User: The target is the head-to-tail stopper from Caudoviricetes, the tailed phages.

Target sequence: MSGSMRLHNPGQFEQVFDTAGHVLAGGESRVVTETDDYTDTLISRGVILSSPAEPSLIARRKKTTPQAGTTEGN

Starting 86-residue minibinder: SNALFRALGIDRGELLLAIYEKIREEMKKYGGRLSLRDAVRIARDIIKERYGNTLSPKQIRKILMAILDIVQEIYNRLKAEAEANN

Here is the predicted structure of the unmutated complex.
Amino acid sequence: MSGSMRLHNPGQFEQVFDTAGHVLAGGESRVVTETDDYTDTLISRGVILSSPAEPSLIARRKKTTPQAGTTEGN
Amino acid sequence: SNALFRALGIDRGELLLAIYEKIREEMKKYGGRLSLRDAVRIARDIIKERYGNTLSPKQIRKILMAILDIVQEIYNRLKAEAEANN
Repeated sequence: MSGSMRLHNPGQFEQVFDTAGHVLAGGESRVVTETDDYTDTLISRGVILSSPAEPSLIARRKKTTPQAGTTEGN
Repeated sequence: SNALFRALGIDRGELLLAIYEKIREEMKKYGGRLSLRDAVRIARDIIKERYGNTLSPKQIRKILMAILDIVQEIYNRLKAEAEANN
């Protein structure tokens, strides 16, 4: 979202993921900073997987907003 | 689908054939050293050579996006054939 994301290729074969020709090997995860509309298409189709590429150590402790519907009951 | 190509006056089949033949030619020269990124560059260069005076850069990128799955399939098939012959 701030220009970085982690992409993962769950398939066994290499996958080009943008029109510049960048490639993920089979099973590879990589933090990338350049993507385009083709990347977005692959993500929406589930061909490659995306997740945030941020350090989660500090961001996770900031989750203390007053949320009425988020009480875990099970 | 063919709607983008028909709207732009491009013969999709002839474009793909040209790309196939060029990747095949380069694969004979370089074998397994021809990368998937090289194949994408070949496809982009052919589109720009044939249509760069007619289409905008945005339209060229849309064409490449529309065929990139097929370019990857062409590359994978030709690479497998080259490896099987050696």

Where is the binding site?

Model: The binder's third and fourth helices face a target loop carrying Val16 and Thr19, and a target helix carrying Tyr38 and Arg45. All structures and binding changes here are computed predictions, not measurements. Each mutant is built on and compared with the parent, the best design so far.

User: I need a binder at least as good as the parent. Does p.Leu68Gln with p.Asp69Met clear that bar? In the fourth helix, Leu68 rests against target Val16, Thr19 and Tyr38, while Asp69 hydrogen-bonds to Tyr38 and salt-bridges with Arg45.

Model: No, it is predicted to fall far short. No reliable complex emerges, perhaps because a nonpolar contact and a charge pair are disrupted together.

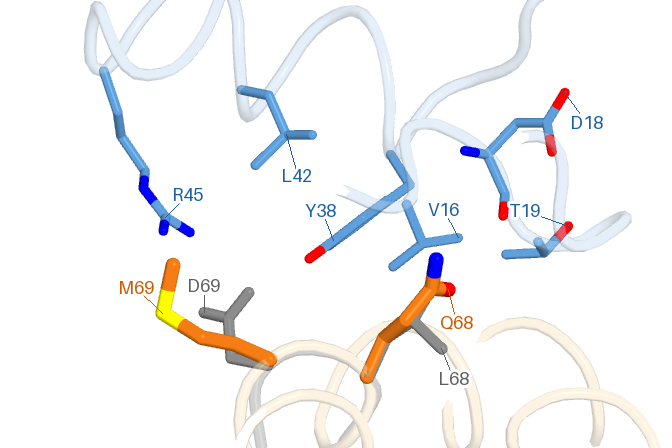
Replacements p.Leu68Gln and p.Asp69Met are overlaid on the parent's pose near target Val16, Tyr38 and Arg45, with old side chains gray, new ones orange and target residues blue. Here and below, any dashes link polar atoms that lie close in one sampled model; some don't hold up in repeat predictions, and the text doesn't count them.

User: Does p.Gln72Leu with p.Asn76Phe reduce binding? Both sit in the fourth helix, where Gln72 hydrogen-bonds to target Gln15 and the Val16 backbone, and Asn76 has no stable contact.

Model: Yes, predicted binding drops sharply, and the binder's placement is uncertain. Leucine's side chain cannot make those hydrogen bonds, which may contribute.

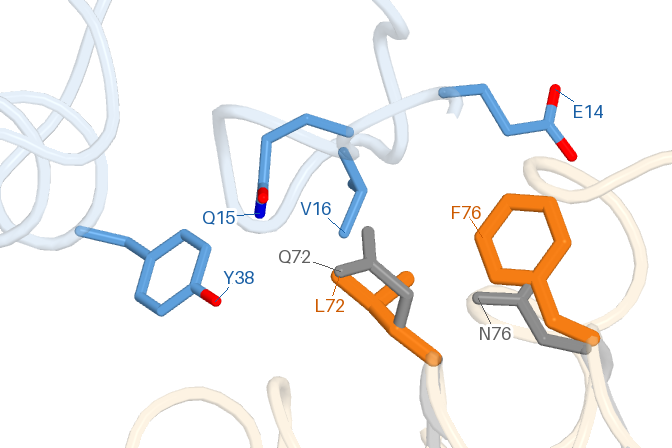
Replacements p.Gln72Leu and p.Asn76Phe are overlaid near target Glu14, Gln15 and Val16.

User: I'm worried p.Arg44Tyr with p.Leu68His might wreck binding. Should I be? Third-helix Arg44 hydrogen-bonds to the target's Thr19 backbone, and Leu68 touches Val16, Thr19 and Tyr38.

Model: Yes, binding is predicted to worsen greatly. There is no dependable pose, but tyrosine may miss arginine's bond, and histidine may be too polar for leucine's place.

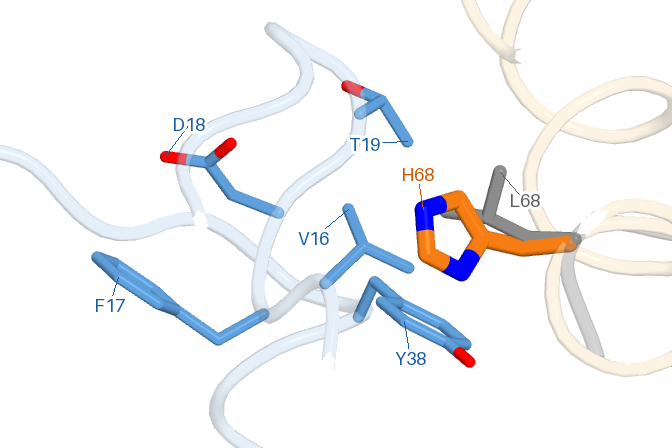
Replacement p.Leu68His is overlaid near target Val16, Thr19 and Tyr38.

User: True or false: p.Arg37Lys with p.Gln72Asn strengthens binding. Third-helix Arg37 lies against target Gly21, and Gln72 bonds to Gln15 and the Val16 backbone.

Model: True, modelled binding improves greatly, and this becomes the parent. Lys37 still meets Gly21, while Asn72 keeps glutamine's bonds and adds the target's Glu14 backbone. Binder Tyr75 and Asn76 also gain hydrogen bonds to Glu14, as does the Asp69 backbone to target Tyr38. The shorter amide may seat the helix closer, though neither replacement is tested alone.

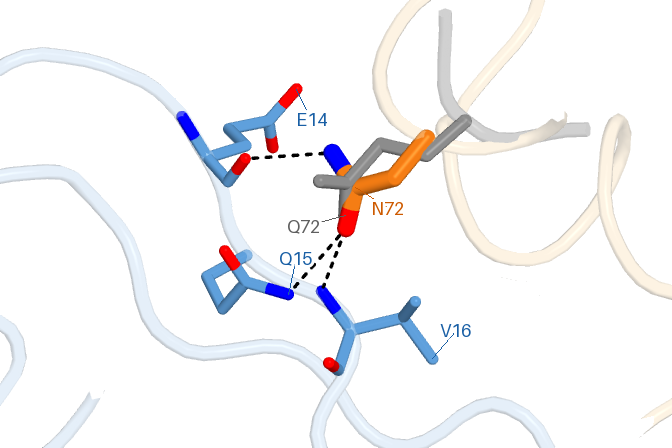
Replacement p.Gln72Asn is shown with target Glu14, Gln15 and Val16.

User: I'm thinking about p.Gly13Asp in the second helix and p.Ala82Trp in the fourth. Neither position has a lasting target contact. Worth it?

Model: Probably, yes. A gain is predicted, so both carry forward. The contacts don't explain it: neither new residue engages the target, and binder Tyr75 and Lys79 lose their bonds to target Glu14.

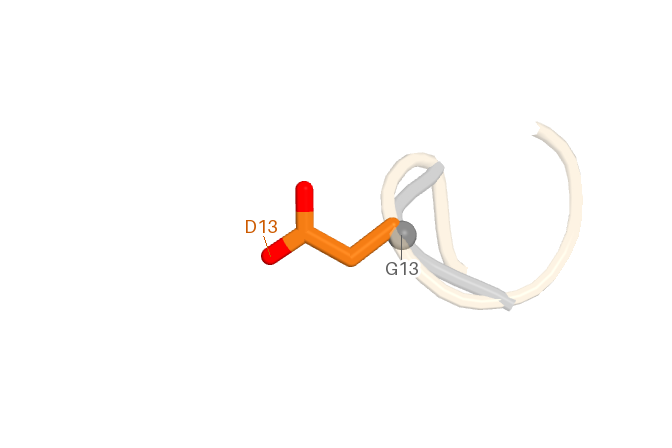
Replacement p.Gly13Asp is shown with no target residue close enough to draw.

User: Are p.Glu21Asn, p.Met27Phe and p.Asn76Leu a gain-of-affinity combination? Second-helix Glu21 and Met27 have no stable target contact, while Asn76 bonds to the target's Glu14 backbone.

Model: Yes, computed affinity improves, making this the parent. Leu76 now lies against target Phe13, and binder Lys79 regains its salt bridge with Glu14, though Asn72 stops packing against Gln15. Asn21 and Phe27 stay off the interface. Leucine covering an aromatic ring plausibly helps, but its share is unknown.

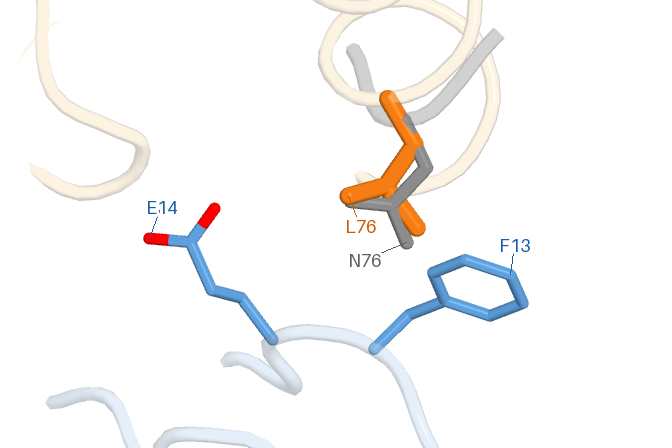
Replacement p.Asn76Leu is shown with target Phe13 and Glu14.

User: Does p.Lys37Arg with p.Asp69Leu at least match the parent? Lys37 touches target Gly21, and Asp69 engages Tyr38 and Arg45.

Model: No, predicted binding falls short. Arg37 still touches Gly21. Leu69 keeps a backbone bond to Tyr38 and reaches target Leu42, which may not repay the lost salt bridge.

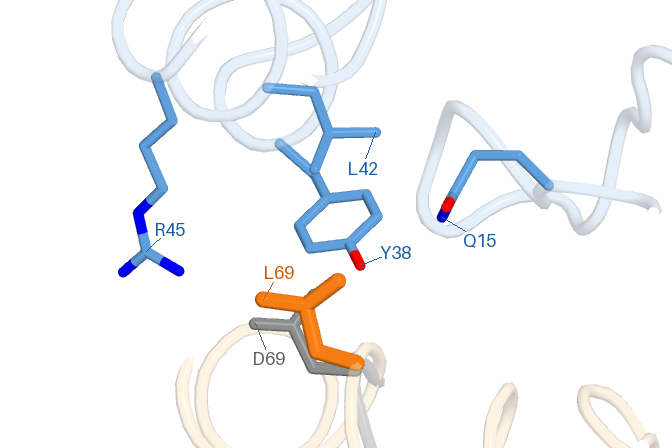
Replacement p.Asp69Leu is shown with target Tyr38, Leu42 and Arg45.

User: Does p.Leu64Trp with p.Leu68Val reduce binding? Both fourth-helix leucines touch target Thr19, and Leu68 also meets Val16 and Tyr38.

Model: Yes, a large reduction is predicted, with no trustworthy pose. Tryptophan may crowd the loop while valine leaves a gap, so being nonpolar is probably not enough.

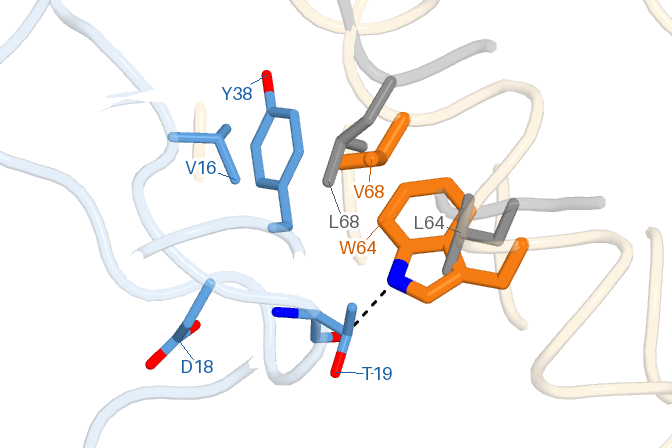
Replacements p.Leu64Trp and p.Leu68Val are shown with target Val16, Thr19 and Tyr38.

User: Should I worry about p.Met65Ile with p.Leu68Asp? Fourth-helix Met65 rests on target Asp37 and Tyr38, beside the patch Leu68 covers.

Model: Yes, binding is expected to be far weaker, and the complex is unresolved. Burying aspartate's charge against a largely nonpolar patch is a likely cost.

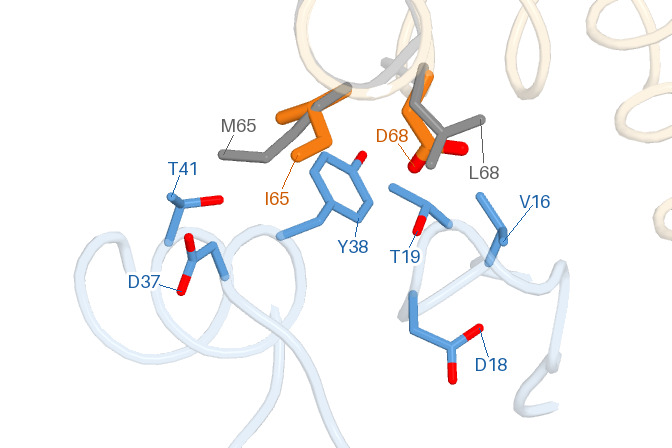
Replacements p.Met65Ile and p.Leu68Asp are overlaid near target Val16, Asp37 and Tyr38.

User: True or false: p.Met65Asn, p.Leu68Lys and p.Lys79Pro together strengthen binding. Met65 and Leu68 share target Tyr38, and Lys79 pairs with Glu14.

Model: False; predicted binding gets much weaker, with no convincing placement. Polar side chains probably suit the Tyr38 surface poorly, and proline may distort the fourth helix as well as removing a charge.

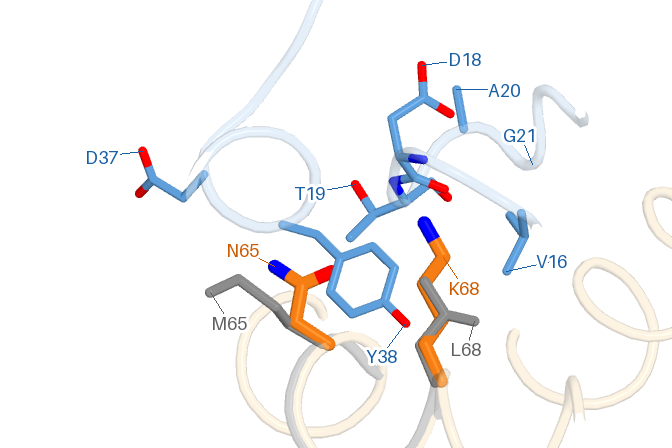
Replacements p.Met65Asn and p.Leu68Lys are overlaid near target Val16, Thr19 and Tyr38.

User: Is p.Met65Asp with p.Leu76Ile worth it? Met65 contacts target Asp37 and Tyr38, and Leu76 contacts Phe13.

Model: Probably not; binding is predicted to fall steeply. Ile76 still meets Phe13. Asp65 touches Tyr38 and hydrogen-bonds to its backbone but loses Asp37, possibly because the like charges repel.

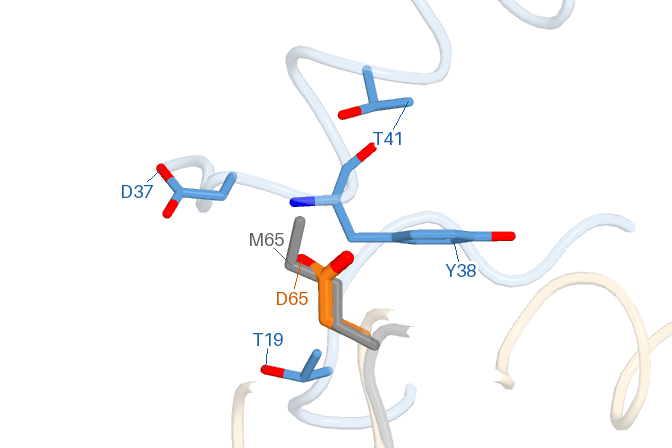
Replacement p.Met65Asp is shown with target Asp37, Tyr38 and Thr41.

User: Does p.Leu36His with p.Arg61Gln gain affinity? Third-helix Leu36 nestles among target Glu14, Gln15, Val16 and Val23, while fourth-helix Arg61 only grazes Thr19.

Model: No, computed affinity is much lower. His36 hydrogen-bonds to Glu14 and Gln61 to Thr19, but binder Asn72 loses its bonds to Gln15 and Val16, and Lys79 its salt bridge. The new polar contacts seem to displace a better arrangement.

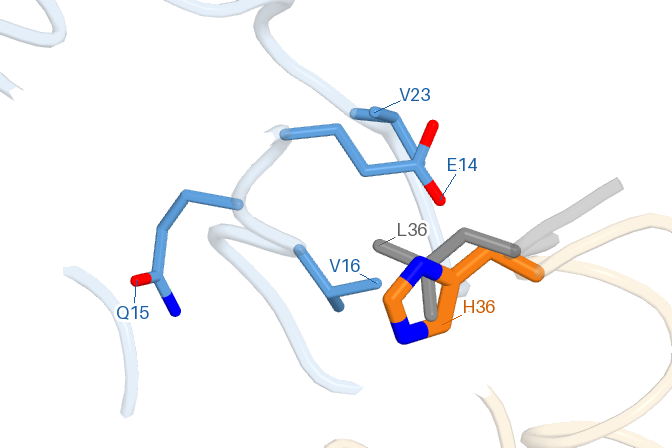
Replacement p.Leu36His is shown with target Glu14, Val16 and Val23.

User: Is a mutant with p.Asn53Lys, p.Arg61Asp and p.Trp82Tyr at least as good as the parent? Arg61 brushes target Thr19, while Trp82 and loop residue Asn53 have no regular target partner.

Model: Yes, it roughly matches it in the predictions, and the parent stays. Asp61 also just brushes Thr19 and the others remain unengaged, suggesting these positions are tolerant.

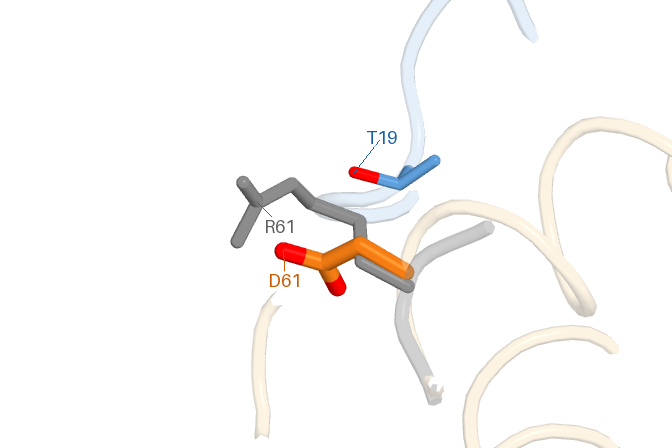
Replacement p.Arg61Asp is shown with target Thr19.

User: Do p.Leu64Glu, p.Asp69Ser and p.Tyr75Phe reduce binding? Leu64 touches target Thr19, Asp69 engages Tyr38 and Arg45, and Tyr75 skims Glu14.

Model: Yes, modelled binding falls greatly. Glu64 loses Thr19, Ser69 keeps only a backbone bond to Tyr38, and Phe75 remains marginal. The lost packing and salt bridge could both matter.

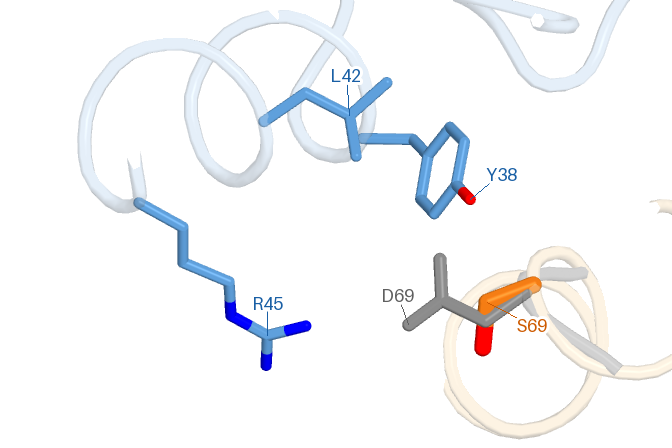
Replacement p.Asp69Ser is shown with target Tyr38, Leu42 and Arg45.

User: Should I worry about p.Leu36Gln with p.Asn72Tyr? Leu36 covers the target loop around Val16, and Asn72 hydrogen-bonds along it.

Model: Yes, a severe loss is predicted, without a reliable pose. Glutamine may suit the loop's valines poorly, and tyrosine is probably too large to reproduce asparagine's bonds.

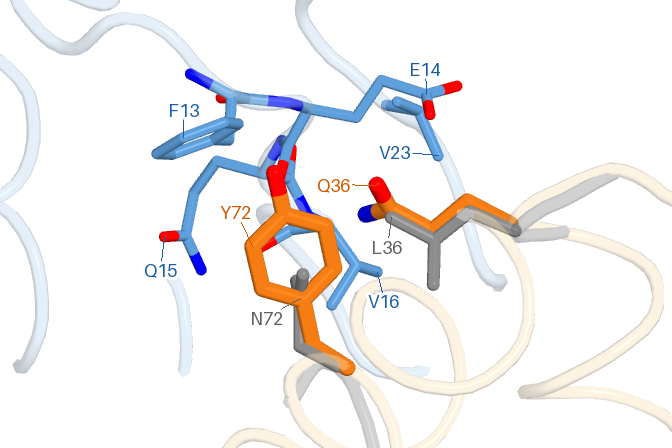
Replacements p.Leu36Gln and p.Asn72Tyr are overlaid near target Glu14, Val16 and Val23.

User: True or false: p.Lys37His with p.Leu68Phe strengthens binding. Lys37 meets target Gly21, and Leu68 sits among Val16, Thr19 and Tyr38.

Model: False; computed binding is far weaker, and the binder's position is unclear. Phenylalanine is nonpolar, but its ring may not fit where leucine does.

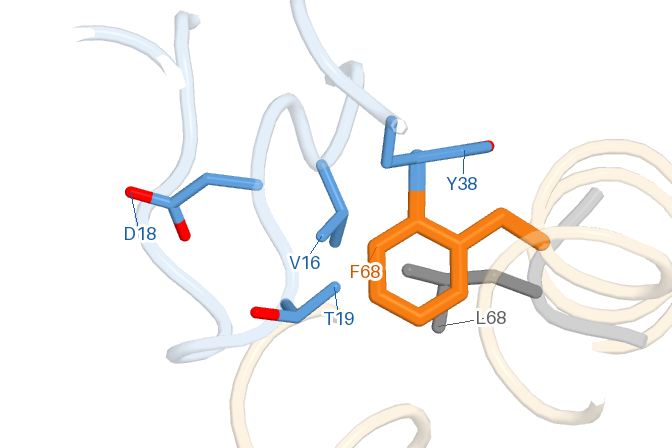
Replacement p.Leu68Phe is shown with target Val16, Thr19 and Tyr38.

User: I'm considering p.Leu36Val with p.Leu68Tyr. Both leucines press against target Val16. Worth it?

Model: Probably not; a large drop is predicted, with no credible complex. Valine may reach too little of the loop, while tyrosine may crowd it.

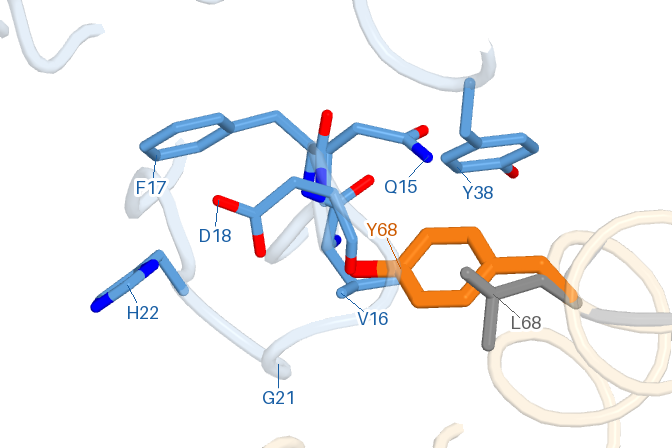
Replacement p.Leu68Tyr is overlaid near target Val16, Gly21 and Tyr38.

User: Is p.Arg61Lys with p.Asn72Gln a gain-of-affinity pair? Arg61 hardly reaches target Thr19, and Asn72 bonds to Gln15 and the Glu14 and Val16 backbones.

Model: No, it reduces predicted affinity. Lys61 leans on Thr19 and gains a salt bridge with target Asp36, but Gln72 misses the Glu14 backbone, and binder Leu36 and Leu76 lose Gln15 and Phe13, respectively. The longer amide may hold the loop farther away.

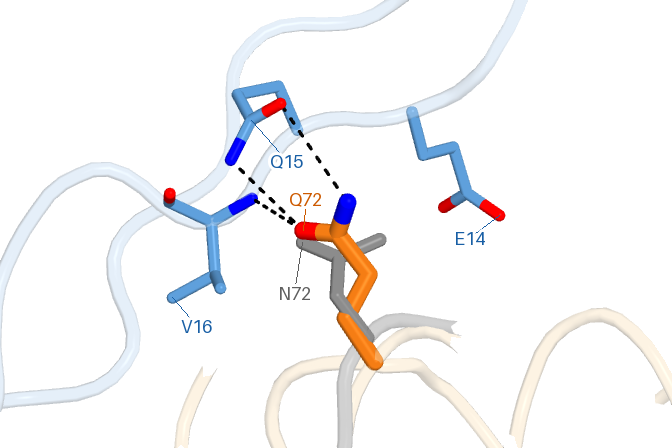
Replacement p.Asn72Gln is shown with target Glu14, Gln15 and Val16.

User: Does p.Arg44Phe with p.Lys79Asp clear the parent's bar? Arg44 bonds to the target's Thr19 backbone, and Lys79 pairs with Glu14.

Model: No, it is predicted to fall far short. Neither new residue keeps a target contact. Phenylalanine's ring cannot donate that hydrogen bond, and aspartate probably repels Glu14.

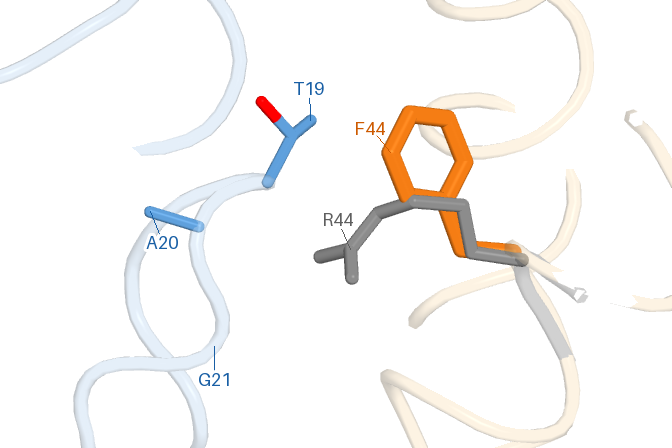
Replacement p.Arg44Phe is shown with target Thr19, Ala20 and Gly21.

User: Which design is best overall, and what does this target want?

Model: The best carries p.Gly13Asp, p.Glu21Asn, p.Met27Phe, p.Arg37Lys, p.Gln72Asn, p.Asn76Leu and p.Ala82Trp. It is predicted to bind far better than the start, with a confidently modelled interface.

Final sequence: SNALFRALGIDRDELLLAIYNKIREEFKKYGGRLSLKDAVRIARDIIKERYGNTLSPKQIRKILMAILDIVNEIYLRLKAEWEANN

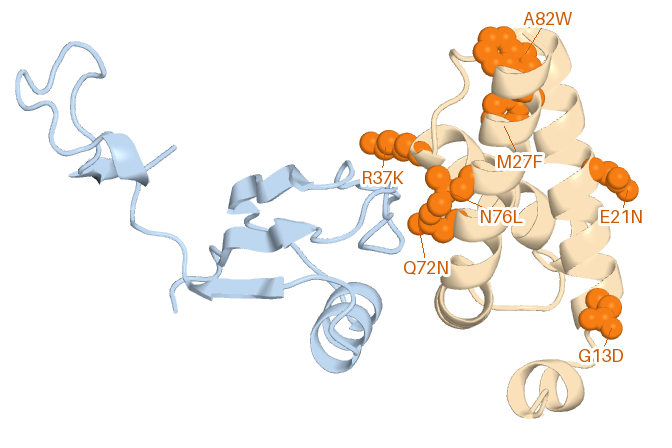
The final complex has the target in pale blue, the binder in pale orange and side chains that differ from the start as orange spheres.

The predictions favor a closely fitted nonpolar center: binder Leu36, Val40, Leu64, Met65 and Leu68 over target Val16, Thr19, Val23 and Tyr38, with Leu76 extending it to target Phe13. Every mutant replacing Leu68 fares far worse, whether the newcomer is smaller, aromatic, polar or charged, although each also changes something else.

Around that center, they favor well-matched polar partners: a short amide at binder position 72 for the target loop's backbone, Arg44 for the Thr19 backbone, acidic Asp69 opposite target Arg45, and basic Lys79 opposite target Glu14. Binder Lys37 stays against target Gly21, while position 61 appears more forgiving.

They disfavor adding charge, polarity or large rings to the center, and giving up the surrounding salt bridges. Because the replacements come in groups, these preferences are inferences, and some of the predicted gain has no explanation in the contacts.